Target: isomaltosyltransferase (ctsY) from Sporosarcina globispora, possibly a single domain of it: VEYEAEFGVQSGVSTNTNHAGYTGTGFVDGFETLGDNVAFDVSVKAAGTYTMKVRYSSGAGNGSRAIYVNNTKVTDLALPQTTSWDTWGTATFSVSLSTGLNTVKVSYDGTSSLGINFDNIAIV

Starting antibody Fv, numbered sequentially along each chain: VH: QVQLQESGPGLVKPSETLSLTCTVSGFSITSYVVHWVRQAPGKGLEWLGVIFTSGNTDYNTPFTSRLTISVDTSKNQFSLKLSSVTAADTAVYYCARQWTSYSYGPFDYWGQGTLVTVSS VL: EIVLTQSPDFQSVTPKEKVTITCRASQSIGSDLHWYQQKPDQSPKLLIKRASQSISGIPSRFSGSGSGTDFTLTINSLEAEDAATYYCHQSYSGPLTFGQGTKLEIK

Computed backbone of the complex, before any changes:
């Protein structure tokens, strides 16, 4: 299931369309103040380990974003550089989710110094 | 303290290569983006291009065949080379730092600029 | 290429008056429009980012507004040191471009 970043709950960030190749109606940029994030309500039928995929662009270099599940930080996800700002990558990690609703956040934390363009997440 | 300083020869002969460096301090060049901008005497500002920490570059269209922007991370230096210069390339050349939250953004710190005159 | 057209090209103004400078983009650029001040023989200085966001250390008399294609820089009570050339700048897409400049002089 895909969750478009521009339809998540945005805090301190904004939707933009100035680079091609995004899914949906745009992507999110503007991660500049600690705590800036996009949050998603992710519902699963069974508790367990899921694969999370983050679609992003990082044309200036290697980036990172903190991932929170239910207000607990679960990783600093590496977002390797992309070959341009119009090229999109996918970063993948394993996440534990509870039965029913989980709040998942992609957040700018203290070690995140580069801008990235954030397109979507997928839970599989 | 963030600082950018351009340096290089002030006089370049026509058809030769203009070569400048921008030495930076007060920030990590692996975390920020630096652009080159020029201004002919009495004229407005003209964007030349940018290099990202990835090594990707983006050059203004008239310069794509003549311009090379590079970075030396061990020296905290950005370089600009412009080949086959003419009198039209006479200008003050600036390096400028981009705010890092966006793919492109405003230039929050500028160097003092260095005048390059192309003359026989 | 996105063309930025400023108006006016030149304005002679009296201290303490309100001054407005406009910048029109040839296509929508959202809020990716910035304003710079350049005094003679100096490098440009960022005044306003993202159409309307203030910059630390810039006097509060400077403000910006607009989105899309039409943008305005306002100086609410002009001071003598504000005599300068003002440029708008778009960072929406490459190639990055500047307006042609607006020169303010003090009467």
């Amino acid at each position: 299931v895909e969750y478009e970043a521009e339809f998540g709950v945005q805090s301190g960030v904004s939707t933009n369309t100035n680079h091609a190749g995004y899914t949906g109606t745009g992507f999110v940029d503007g991660f500049e103040t600690l705590g800036d994030n996009v949050a998603f309500d992710v519902s699963v039928k069974a508790a367990g380990t899921y694969t999370m995929k983050v679609r992003y662009s990082s044309g200036a270099g290697n980036g990172s974003r903190a991932i929170y599940v239910n207000n607990t930080k679960v990783t600093d996800l590496a977002l390797p550089q992309t070959t341009s700002w119009d090229t999109w990558g996918t970063a993948t990690f394993s996440v534990s989710l509870s039965t029913g609703l989980n709040t998942v956040k992609v957040s700018y934390d203290g070690t995140s110094s580069l801008g990235i363009n954030f397109d979507n997440i997928a839970i599989v | 303290q963030v600082q950018l300083q351009e340096s290089g020869p002030g006089l370049v002969k026509p058809s030769e290569t203009l070569s400048l460096t921008c030495t930076v301090s007060g920030f990590s060049i692996t975390s920020y983006v630096v652009h080159w901008v020029r201004q002919a005497p009495g004229k407005g500002l003209e964007w030349l291009g940018v290099i990202f920490t990835s090594g990707n570059t983006d050059y203004n269209t008239p310069f794509t065949s003549r311009l090379t922007i590079s970075v030396d991370t061990s020296k905290n230096q950005f370089s600009l080379k412009l080949s086959s210069v003419t009198a039209a390339d006479t200008a003050v050349y600036y390096c400028a730092r981009q705010w890092t939250s966006y793919s492109y953004g405003p230039f929050d710190y500028w160097g003092q600029g260095t005048l390059v005159t192309v003359s026989s | 290429e996105i063309v930025l057209t400023q108006s006016p090209d030149f304005q002679s103004v009296t201290p303490k008056e309100k001054v407005t400078i406009t910048c029109r983009a040839s296509q929508s650029i959202g809020s990716d429009l910035h304003w710079y001040q350049q005094k003679p023989d100096q490098s440009p200085k960022l005044l306003i980012k993202r159409a309307s966001q203030s910059i630390s250390g810039i006097p509060s008399r400077f403000s910006g507004s607009g989105s899309g294609t039409d943008f305005t820089l306002t100086i609410n009570s002009l001071e003598a040191e504000d005599a300068a050339t003002y440029y708008c700048h778009q960072s929406y897409s490459g190639p990055l471009t500047f307006g042609q400049g607006t020169k303010l002089e003090i009467k």

All structures and effects on binding described here were computed, not measured.

The first variant, VH Y102H/S103W in CDR-H3, was expected to reduce affinity sharply relative to the starting design. Originally, VH Y102 lay against target D29 and G30 and hydrogen-bonded to E32, while VH S103 bonded to target H19 and touched W85. The variant could not be placed reliably on the target, so the contacts did not show which mutation was responsible. The starting design remained the incumbent.

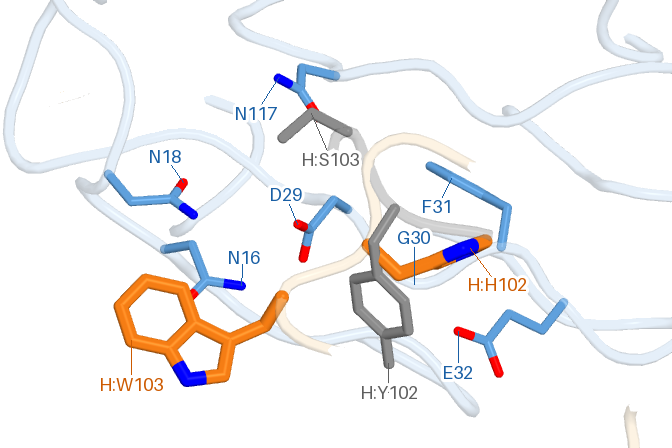
VH Y102H/S103W near target N18, D29, G30 and E32, with old side chains in gray, new ones in orange and target residues in blue. In every panel, a dashed line is a polar contact in that particular model; the description keeps to bonds found in a majority of the models.

VH T53I, in CDR-H2, was expected to reduce affinity, though with some doubt, and was dropped. Isoleucine kept the main-chain hydrogen bond to target A60 and added packing against A60, G61 and L114, but lost the bond from the threonine hydroxyl to the A60 backbone. That polar link may have been worth more than the extra hydrophobic contact.

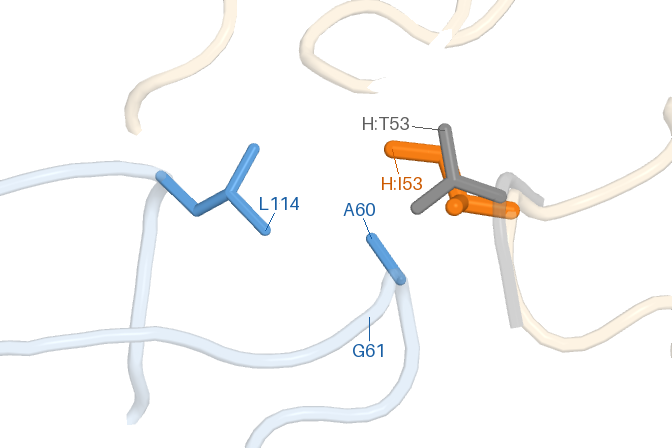
VH T53I beside target A60, G61 and L114.

Pairing VH F52M in CDR-H2 with VL Y92T in CDR-L3 gave a large expected reduction in affinity. In the incumbent, VH F52 rested on target A60 and W85, and VL Y92 met target N18 through packing and a backbone hydrogen bond. Losing either aromatic ring could have mattered, but no dependable model of the complex emerged. Neither mutation was kept.

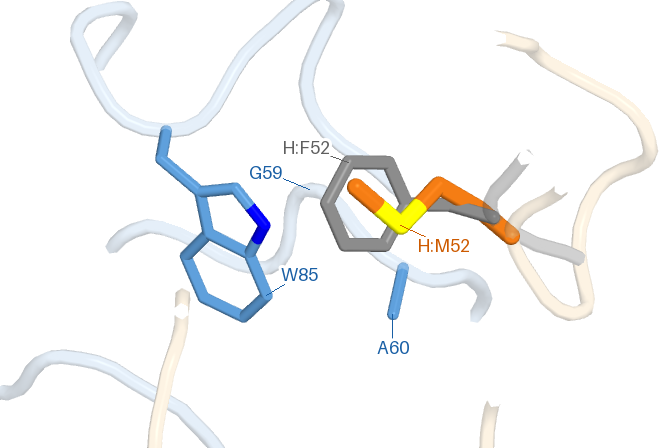
VH F52M with target G59, A60 and W85.

VH F52W/VL G94R was expected to enhance affinity and became the incumbent. Tryptophan covered target A60 and W85 as phenylalanine had, while VL position 94, in CDR-L3, made no lasting target contact before or after. Elsewhere, VH S101 gained a main-chain bond to target G30, and VH S54 and N56 lost theirs to the target G59 backbone. A broader ring may have fitted better, but neither mutation could be credited alone.

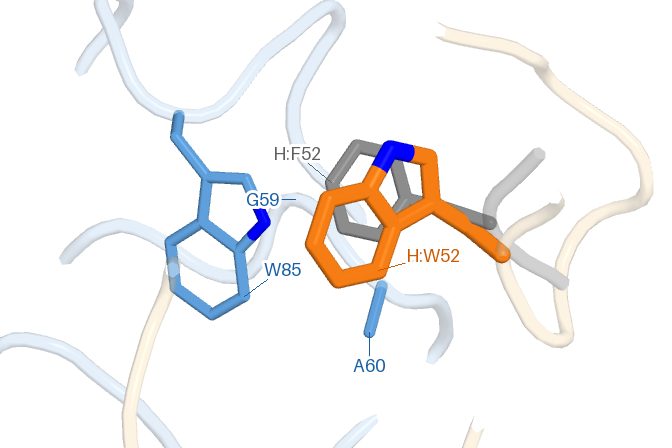
VH F52W with target G59, A60 and W85.

On this new background, VH S101Y in CDR-H3 was expected to reduce affinity and was set aside. Serine had hydrogen-bonded to target E32 and, through its main chain, to G30. Tyrosine gave up those bonds, instead packing against target F31, E32 and Y108 and bonding to Y108 and the E32 backbone. Its bulk plausibly drew the loop away from close backbone pairing with the target.

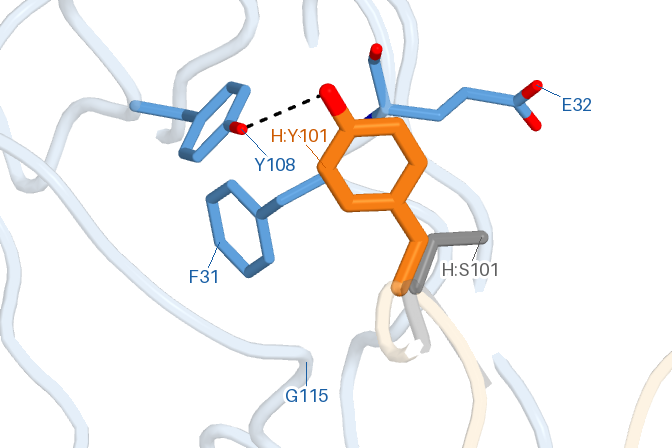
VH S101Y among target F31, E32, Y108 and G115.

A steep reduction in affinity was expected for VH S103A/VL R94G, leaving the incumbent in place. Alanine lacked the hydroxyl with which VH S103 had bonded to target H19, whereas VL R94 had no stable contact to lose. This pointed to the serine, but only tentatively, since the mutations came together and the variant's binding mode was uncertain.

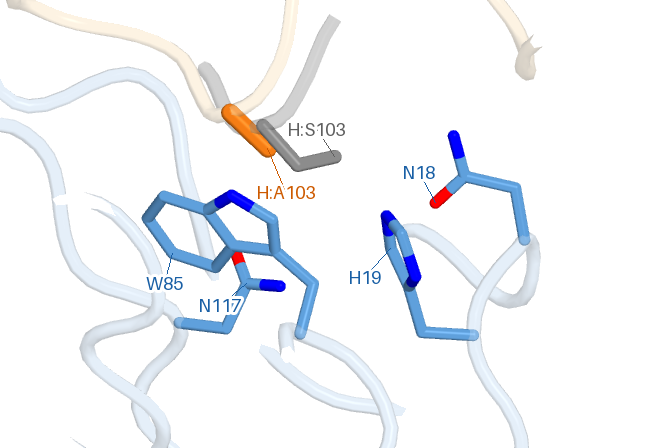
VH S103A near target N18, H19, W85 and N117.

VH Y102T was expected to reduce affinity and was not carried forward. The shorter side chain still reached target D29 but no longer G30. Its CDR-H3 neighbours suffered too: VH S101 lost its hydrogen bonds to target G30 and E32, and VH W99 its packing against E32. The tyrosine ring therefore seemed to brace the surrounding loop as well as cover the target.

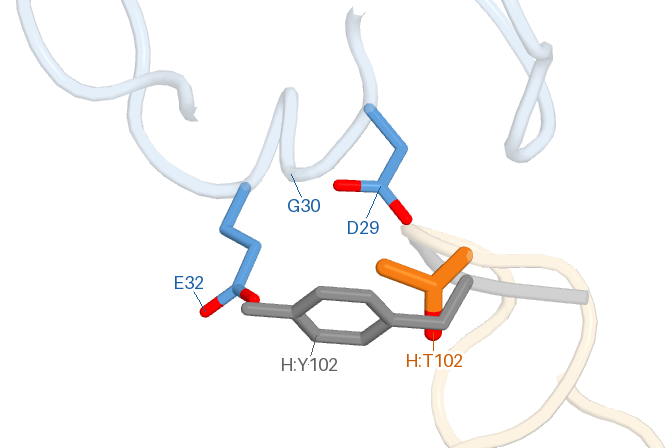
VH Y102T beside target D29, G30 and E32.

With VH W52M, expected affinity was essentially unchanged, and the incumbent kept its tryptophan. Methionine held on to target W85 but left A60, which VH T53 now packed against. A flexible hydrophobic side chain apparently served here about as well as a ring. That cast suspicion on VL Y92T in the earlier methionine variant, although the backgrounds differed.

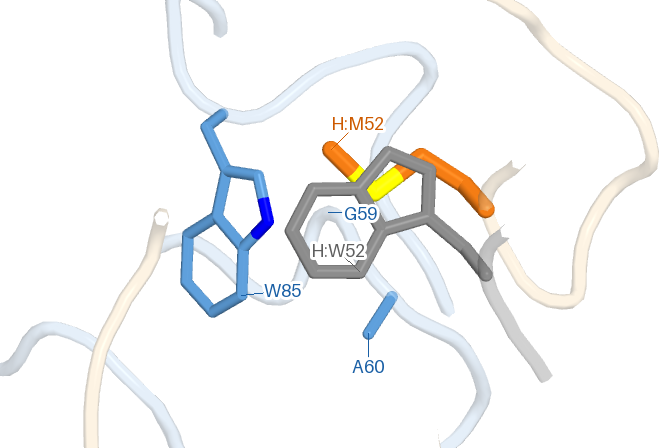
VH W52M with target G59, A60 and W85.

The combination VH S54E/VL R94G was expected to reduce affinity greatly and was discarded. VH S54, in CDR-H2, had paired its backbone with that of target A60, and a longer, charged side chain may have been hard to accommodate at such close range. No trustworthy structure was available to check this, and a contribution from removing VL R94 could not be excluded.

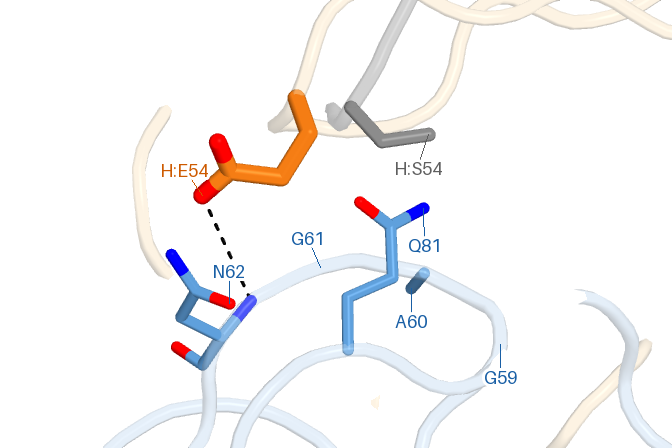
VH S54E near target G59, A60, G61, N62 and Q81.

VH S101G was expected to enhance affinity greatly, making it the new incumbent. Glycine surrendered the serine's contacts with target E32 but preserved the main-chain bond to G30. VH T100 traded its backbone bond to target G115 for packing against E32, and VH S54 gained hydrogen bonds to target Q81 and the A60 backbone. Taken with the tyrosine result, this suggested that room or backbone freedom mattered more here than side-chain contacts.

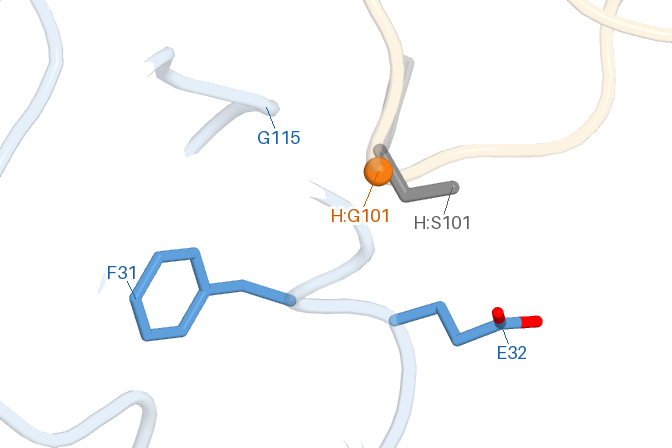
VH S101G beside target F31, E32 and G115.

At the adjacent CDR-H3 position, VH T100W brought an expected reduction in affinity and was not adopted. Threonine had touched only target E32. Tryptophan spread across target E32, Y108, S113 and L114 and hydrogen-bonded to Y108 and the F31 backbone. However, VH S54 lost its recently gained bonds to target A60 and Q81, so fitting the large indole may have come at the expense of CDR-H2.

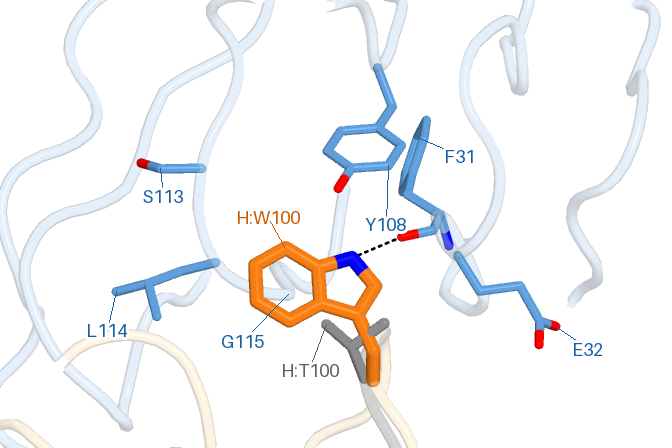
VH T100W among target F31, E32, Y108, S113 and L114.

For VH T100F, affinity was expected to be enhanced, and this variant took over as the incumbent. Phenylalanine kept the contact with target E32 and extended to Y108 and L114, with no contacts lost elsewhere. The phenyl ring appeared large enough to reach this aromatic and aliphatic patch, yet compact enough to avoid the disturbance seen with tryptophan.

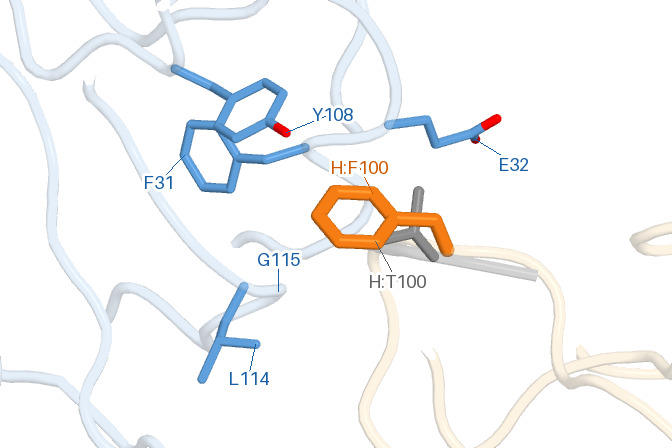
VH T100F among target E32, Y108 and L114.

VH F100I/G101H was expected to reduce affinity severely, so the incumbent stood. Isoleucine touched target A60 instead of E32, Y108 and L114. Histidine moved onto target Y108, L114 and G115 and bonded to the F31 backbone, but the main-chain link to G30 disappeared. VH W99 also lost its bond to target E32, and VH Y102 its contact with target D29. The loop seemed to have shifted, consistent with poor tolerance of bulk at VH 101, although the mutations were not tested separately.

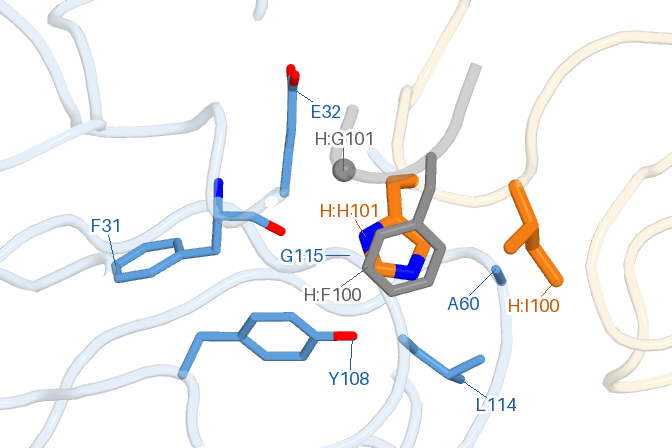
VH F100I/G101H with target F31, E32, A60, Y108, L114 and G115.

A large reduction in affinity was expected from VH S103M, which was rejected. Methionine stayed against target W85 and reached N18, but lost both the hydrogen bond and the packing that serine had made with H19. This single mutation supported what the paired tryptophan and alanine variants had only suggested: the site probably needed a small side chain able to hydrogen-bond to the target histidine.

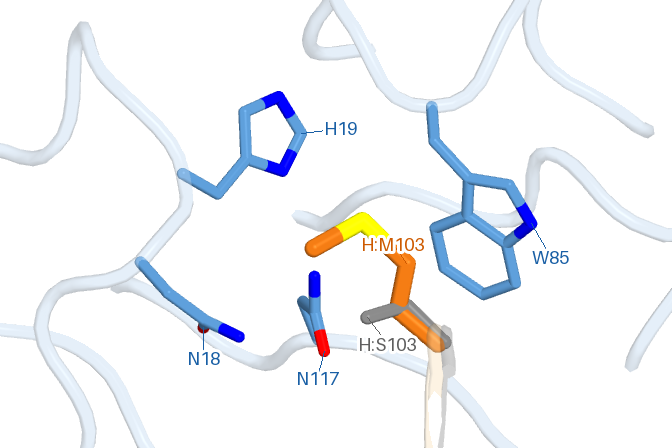
VH S103M near target N18, H19, W85 and N117.

The best design overall carried VH F52W/T100F/S101G and VL G94R, together expected to enhance affinity greatly over the start: VH: QVQLQESGPGLVKPSETLSLTCTVSGFSITSYVVHWVRQAPGKGLEWLGVIWTSGNTDYNTPFTSRLTISVDTSKNQFSLKLSSVTAADTAVYYCARQWFGYSYGPFDYWGQGTLVTVSS VL: EIVLTQSPDFQSVTPKEKVTITCRASQSIGSDLHWYQQKPDQSPKLLIKRASQSISGIPSRFSGSGSGTDFTLTINSLEAEDAATYYCHQSYSRPLTFGQGTKLEIK

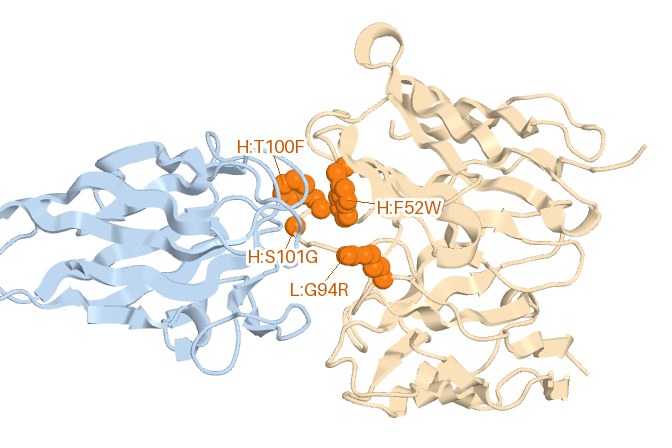
The whole final complex, with the target in pale blue, the binder in pale orange and side chains that differ from the start as orange spheres.

Against this target, the predictions favored a CDR-H3 that alternated aromatic and small residues: VH F100 against target E32, Y108 and L114; VH G101 paired with the target G30 backbone; VH Y102 over target D29, G30 and E32; and VH S103 bonded to target H19. In CDR-H2, they favored tryptophan or methionine at VH 52 against target W85 and, less certainly, small hydroxyl-bearing residues at VH 53 and 54 beside target A60 and Q81.

The confidently modelled final interface also included VH W99 and VL K49 at target E32, the latter in a salt bridge, along with VH Y104 at target H19, VL D32 at target N16, VL R50 at target S14, and VL Y92 at target T17 and N18. None of these was varied alone, nor was VL R94. The changes to avoid, on these predictions, were bulk at VH 101, a ring as large as tryptophan at VH 100, loss of the tyrosine at VH 102 and replacement of the serine at VH 103. Added contacts were generally a poor trade when they displaced hydrogen bonds to target H19, G30 or A60.